Reading a nanobody interface, mutation by mutation

The target, a YCII-related domain-containing protein from Actinomycetes (possibly one domain of it): MPTFAVTYSYSDDTAAGRDQHRPRHVEFLQSQFDGGRLVKSGPFGPDEAPGALLLITGESKADVEALMDQDPFFQNDRVEERSIRQWNIFFGANEK

The starting nanobody: QVQLVESGGGLVQAGGSLRLSCAASGRTEDIYQIGWFRQAPGKERDIVAAINLRDGRIYYADSVKGRFTISRDNAKNTVYLQMNSLKPEDTAVYYCNAVGINYESGYWYTSWGQGTQVTVSS

Predicted complex (target, then binder):
Amino acid sequence: MPTFAVTYSYSDDTAAGRDQHRPRHVEFLQSQFDGGRLVKSGPFGPDEAPGALLLITGESKADVEALMDQDPFFQNDRVEERSIRQWNIFFGANEK
Amino acid sequence: QVQLVESGGGLVQAGGSLRLSCAASGRTEDIYQIGWFRQAPGKERDIVAAINLRDGRIYYADSVKGRFTISRDNAKNTVYLQMNSLKPEDTAVYYCNAVGINYESGYWYTSWGQGTQVTVSS
């Protein structure tokens, strides 16, 4: 099943709203991890522009878009920019 | 993971004050954000206040700004909610919540306390 790189960009204007919605955001991500759709995720480091990377499996970009539209951060307009790109794993596909 | 235990709830007259405590234990180094939510009868659980431990940012819901103050004691791994000028509409079960990250796995998780009842009589 294809893997997609989903990136979020954050701004200072959205920080308070992220604090408000973070528990539900994390619960959403936990459910996707348990269901096998979320492979890995996390925020970028403190020296980077604020944002996050999420590795999501799906049948197509449209499938991943529909899933990620359910993220409380996205639904509550707490993501400045979102990108979704198919990510073709060259090394590490079998963790070998 | 992180375990959370709330205390300090009770019955108080309108205009009164209470201080809630949330004692955190376990992997407290995992905590990214910690704060308070409340659930009134027949309503959904709503955020009250939170501290983002990465940058120290504090959030308050509009309904409590100027009346409630969140603070923490790092030495005791305890977060407090000072509630002043209490109103009957503040009546709810108050829950401590932590959002944590396990640095080794990169997994995020949430933890909730058992809740403490606050009742404000008129």

The site is a helical surface of the target, made up of Ala15, Ala16, Asp19, Gln20, Arg22, Pro23, Val26, Glu27, Gln30 and Phe33. Numbering is sequential along each chain, not by an antibody scheme. Every structure and effect described here is computed, not measured.

Mutations are always in the nanobody, and each candidate is compared with the parent, the best design so far. The first parent is the starting nanobody, which the model cannot place reliably on the target.

What happens with Tyr59 to Met in CDR2, plus Asn97 to Val, Tyr107 to Asn and Trp108 to Phe in CDR3?

Prediction: Affinity rises, and this candidate becomes the parent. A pose emerges with Met59 against target Asp19 and Gln20, Val97 on target Pro23 and Phe108 on target Val26, while Asn107 grazes target Phe33. Nonpolar side chains plausibly suit the proline and valine, but no mutation can be credited individually.

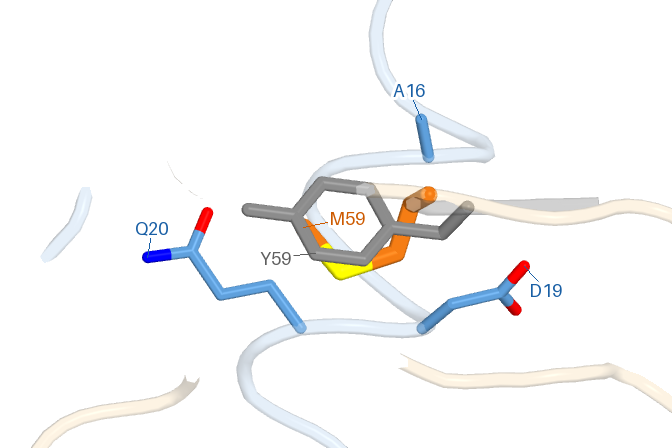
Tyr59 to Met near target Ala16, Asp19 and Gln20, with the old side chain gray, the new one orange and target residues blue. Throughout, dashed lines are the polar contacts of just the one model drawn; the discussion ignores those that don't recur across predictions.

What does reversing a CDR2 charge, Arg57 to Asp, do?

Prediction: Affinity falls sharply. Arg57 rests on target Ala15 and forms a salt bridge with target Asp19, despite the like charge of target Arg22 nearby. With aspartate there is no reliable pose, probably because an attraction to Asp19 becomes a repulsion.

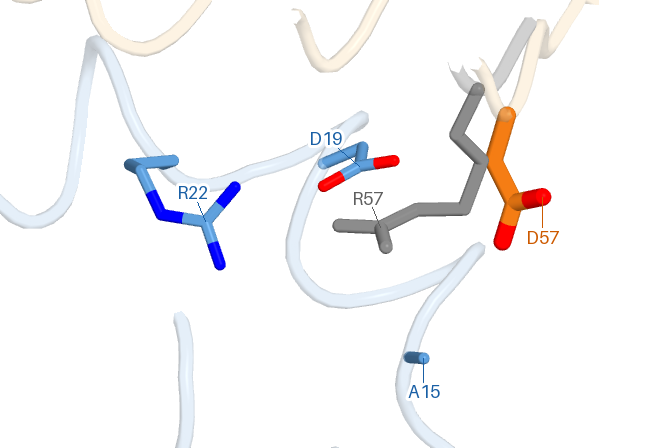
Arg57 to Asp beside target Ala15, Asp19 and Arg22.

And Asp55 to Glu, which lengthens a CDR2 acid by one carbon?

Prediction: Affinity rises, and Glu55 is carried forward. Neither acid touches the target consistently, but the binder's Asn52 now settles against target Asp19. The benefit may be indirect, through a shift in the loop.

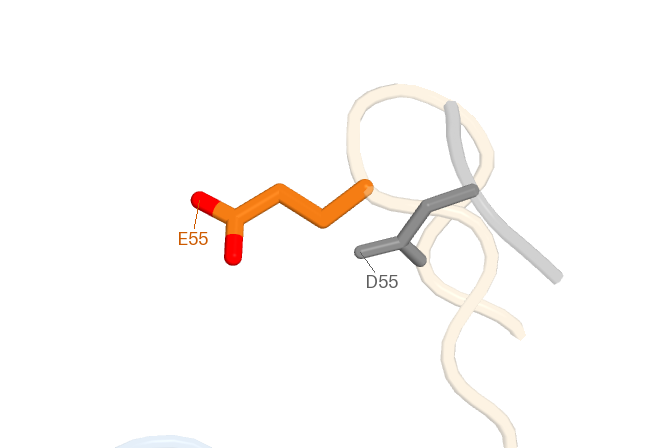
Asp55 to Glu, with no target residue close enough to draw.

How does Val99 to Leu in CDR3 fare?

Prediction: There is a large fall in affinity. Val99 fits against target Arg22 and Pro23, whereas leucine leaves the pose uncertain. Both are hydrophobic, so shape is the likely cause: the longer side chain may not fit.

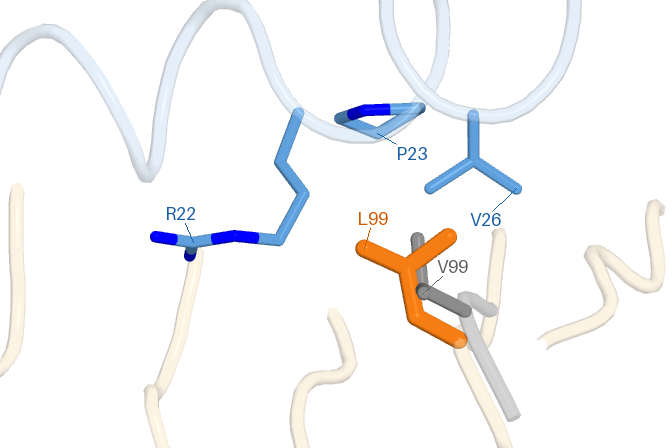
Val99 to Leu near target Arg22, Pro23 and Val26.

What if Val99 to Leu comes with Tyr32 to Glu in CDR1, Asn52 to Trp and Asn107 to Phe?

Prediction: Affinity falls steeply, and no dependable pose remains. In the parent, Tyr32 lies against target Arg22 and Asn52 hydrogen-bonds to target Asp19. Bulky tryptophan could disrupt that polar pairing, though Leu99 alone may explain the loss.

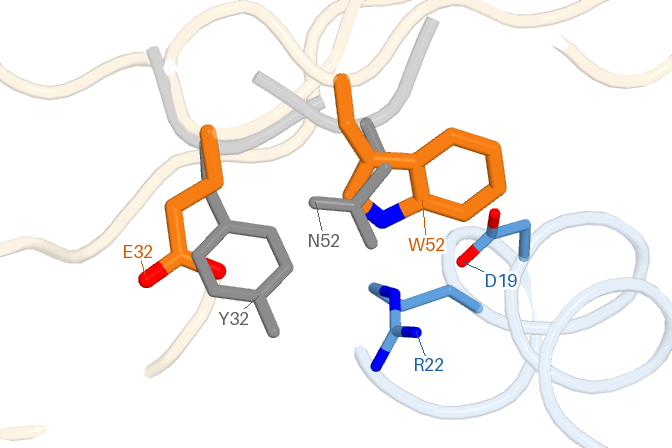
Asn52 to Trp and Tyr32 to Glu, overlaid on the parent's pose near target Asp19 and Arg22.

What follows from Tyr32 to Ile, Arg57 to Tyr, Tyr109 to Val and Thr110 to Leu?

Prediction: Affinity ends far below the parent's, with no settled placement. Tyrosine cannot reproduce the salt bridge of Arg57. In CDR3, Tyr109 only brushes target Val26, but Thr110 nestles against target Pro23, Val26 and Glu27 and hydrogen-bonds to the last, so leucine might crowd that spot.

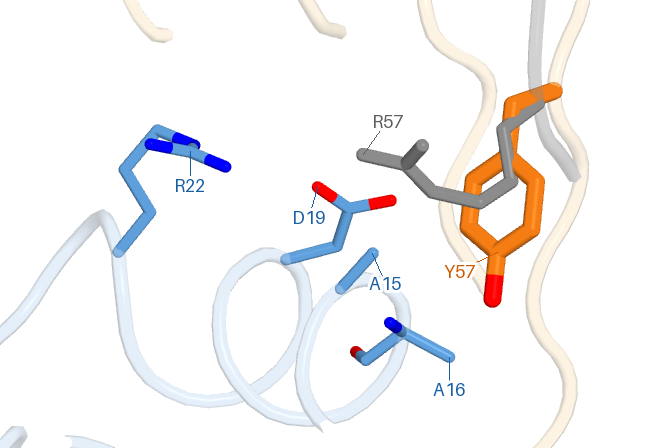
Arg57 to Tyr, overlaid on the parent's pose near target Ala15, Ala16, Asp19 and Arg22.

Suppose Arg57 to Asp is joined by Tyr32 to Phe, Phe108 to Met and Tyr109 to Ser?

Prediction: Affinity falls, though a pose survives. Phe32 still meets target Arg22, Met108 still covers target Val26 and Ser109 skims it, but Asp57 has no lasting contact. The binder's Thr110 loses its touch on Val26 and its hydrogen bond to target Glu27, bonding instead to the backbone of target Pro23. These contacts do not explain why the fall is milder than with Asp57 alone.

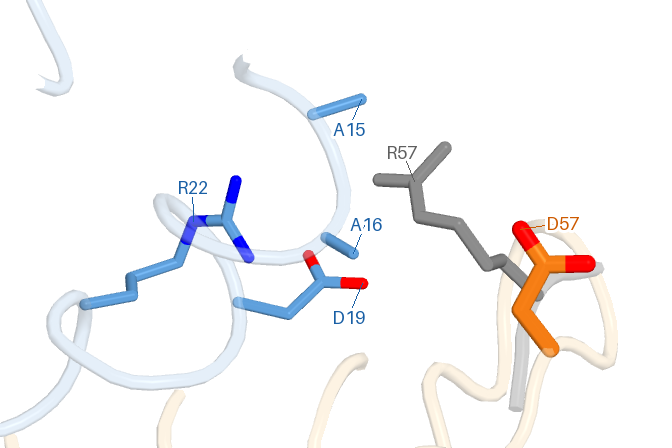
Arg57 to Asp among target Ala15, Ala16, Asp19 and Arg22.

What about Asn52 to Ser, Val97 to Glu, Phe108 to Leu and Tyr109 to Ile?

Prediction: Affinity falls a long way, and the model loses track of the pose. Glutamate puts a charge where Val97 met the nonpolar ring of target Pro23, and serine may be too short to reach target Asp19. Either could contribute.

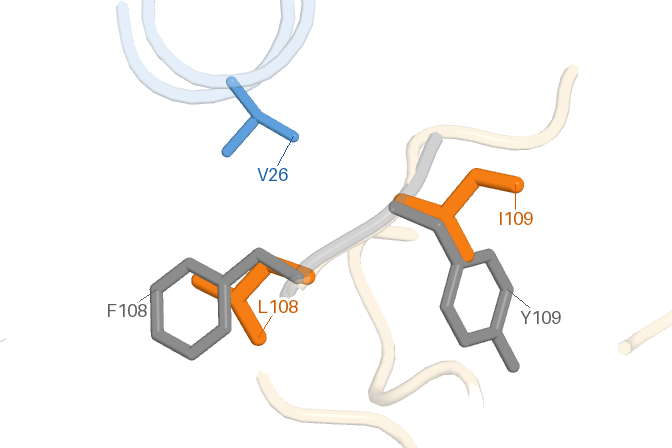
Phe108 to Leu and Tyr109 to Ile beside target Val26.

Where do Tyr32 to Thr, Asn52 to Gly, Asn107 to Asp and Phe108 to Ala lead?

Prediction: The fall in affinity is large, and the placement becomes unreliable. The side chains that met target Arg22, Asp19 and Val26 all shrink or vanish, presumably leaving too little surface in contact.

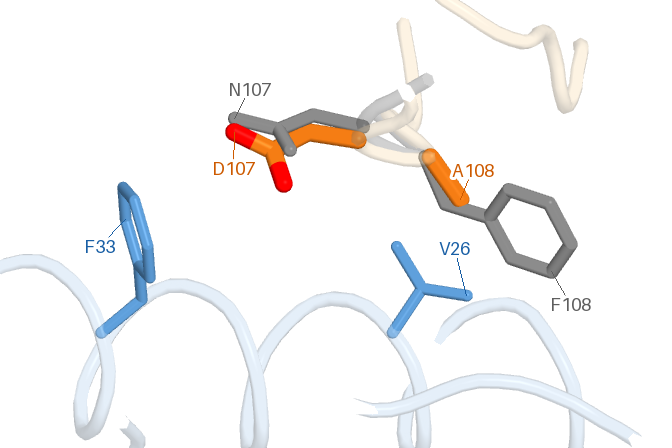
Phe108 to Ala and Asn107 to Asp, overlaid on the parent's pose near target Val26 and Phe33.

How about Gln33 to Ser in CDR1, with the reversions Met59 to Tyr, Val97 to Asn and Phe108 to Trp?

Prediction: Affinity falls heavily, leaving no trustworthy pose. The binder's Gln33 lies against target Asp19 and Arg22, hydrogen-bonding to the backbone of the former and to the latter. Serine probably cannot span that gap, but the reversions also alter contacts with target Gln20, Pro23 and Val26, so the cause stays open.

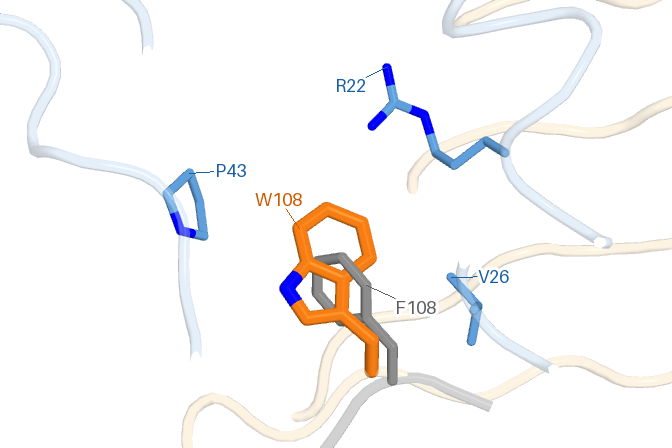
Phe108 to Trp near target Arg22, Val26 and Pro43.

What comes of Asn52 to Lys, Arg57 to His, Phe108 to Val and Thr110 to Arg?

Prediction: Affinity falls markedly, and the pose is again unresolved. Lysine and arginine might seem to complement target Asp19 and Glu27, but these long side chains may not fit where compact ones sat. The candidate also gives up Arg57 and the ring that covered target Val26.

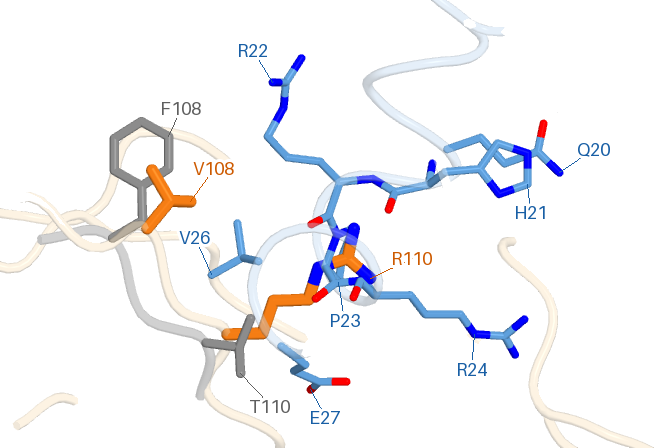
Thr110 to Arg and Phe108 to Val, overlaid on the parent's pose near target Pro23, Val26 and Glu27.

What happens when Thr110 to Val swaps a hydroxyl for a methyl?

Prediction: Affinity rises, making this candidate the parent. Val110 keeps the contacts with target Pro23, Val26 and Glu27 but gives up the hydrogen bond to Glu27. A nonpolar group of similar shape apparently suits this largely hydrophobic patch better than the hydroxyl does.

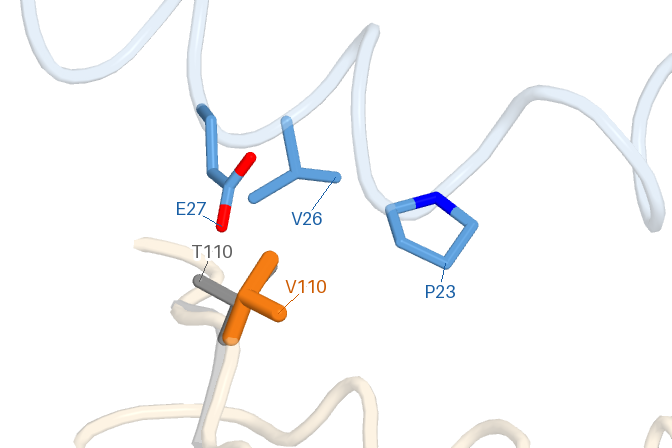
Thr110 to Val against target Pro23, Val26 and Glu27.

What does one extra carbon, Val97 to Ile, bring?

Prediction: Affinity falls. Isoleucine touches target Pro23 just as valine does, so the contacts offer no explanation, although a tight space is a possibility.

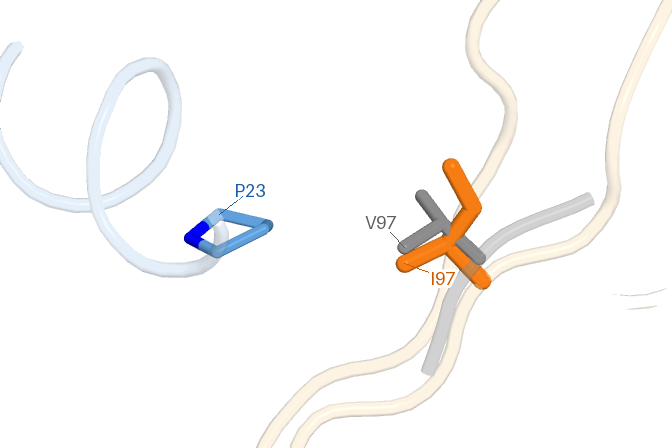
Val97 to Ile beside target Pro23.

How do Asn52 to Gly, Arg57 to Tyr, Phe108 to Asn and Tyr109 to Asp behave together?

Prediction: A steep fall in affinity results, with no credible pose. The candidate removes the hydrogen bond and salt bridge that CDR2 makes to target Asp19, and puts polar groups beside target Val26. Both parts of the site probably suffer.

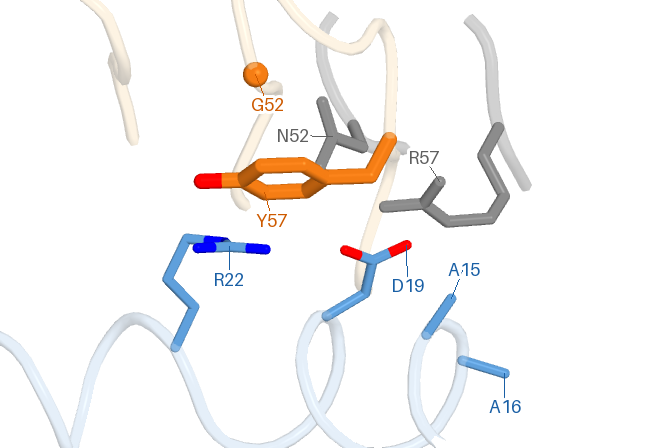
Arg57 to Tyr and Asn52 to Gly near target Ala15, Ala16, Asp19 and Arg22.

And Arg57 to Gln with Val97 to Pro, Phe108 to Val and Tyr109 to Asp?

Prediction: Affinity falls greatly, even though a pose persists. Gln57 offers target Asp19 a neutral hydrogen bond in place of the salt bridge, and Pro97 loses steady contact with target Pro23. Val108 still touches target Val26, and Asp109 grazes it. The lost charge pair and the proline are both suspects.

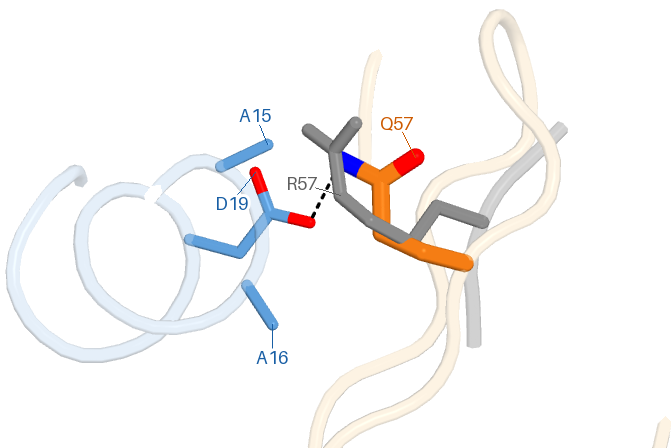
Arg57 to Gln near target Ala15, Ala16 and Asp19.

What is the effect of Tyr32 to Leu on its own?

Prediction: Affinity is essentially unchanged, and the parent stays. Leucine does not maintain the tyrosine's contact with target Arg22, which suggests that this contact contributes little.

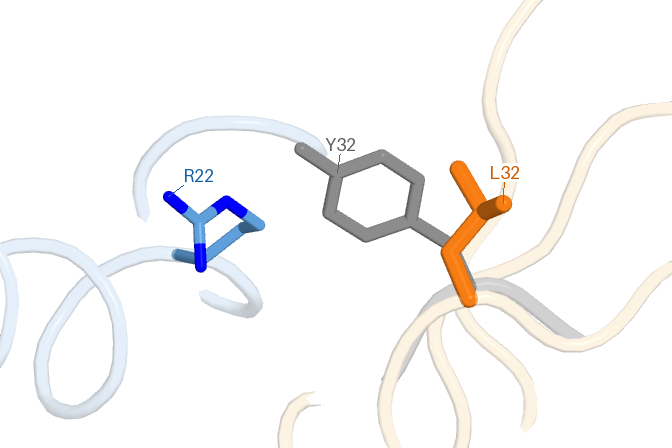
Tyr32 to Leu beside target Arg22.

The best design carries Asp55 to Glu, Tyr59 to Met, Asn97 to Val, Tyr107 to Asn, Trp108 to Phe and Thr110 to Val: QVQLVESGGGLVQAGGSLRLSCAASGRTEDIYQIGWFRQAPGKERDIVAAINLREGRIMYADSVKGRFTISRDNAKNTVYLQMNSLKPEDTAVYYCVAVGINYESGNFYVSWGQGTQVTVSS

Its predicted affinity is far above that of the start, though the modelled interface is only moderately confident.

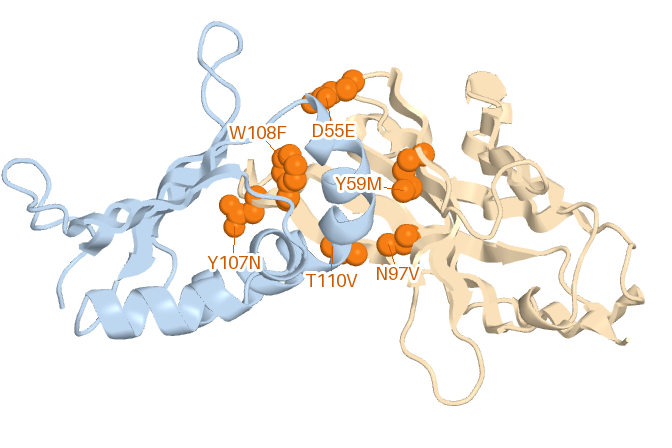
The final complex, with the target pale blue, the binder pale orange and side chains that differ from the start as orange spheres.

What does this target want from a binder? Around target Asp19 and Arg22, the predictions favor polar partners: binder Arg57 for the salt bridge, with Asn52 and Gln33 for hydrogen bonds. Over target Pro23 and Val26, they favor close-fitting nonpolar side chains: valines at binder positions 97, 99 and 110, with Phe108 alongside. Asn52, Gln33 and Phe108 are never changed alone, so their individual worth is less certain.

The binder's framework adds Phe37 on target Pro23, Ile47 on target Gln20 and a hydrogen bond from Trp112 to target Glu27. Glutamate is favored over aspartate at binder position 55, while position 32 tolerates leucine. The predictions argue against an acid at 57, against enlarging the valines at 97 and 99, and against keeping a hydroxyl at 110 merely for its hydrogen bond.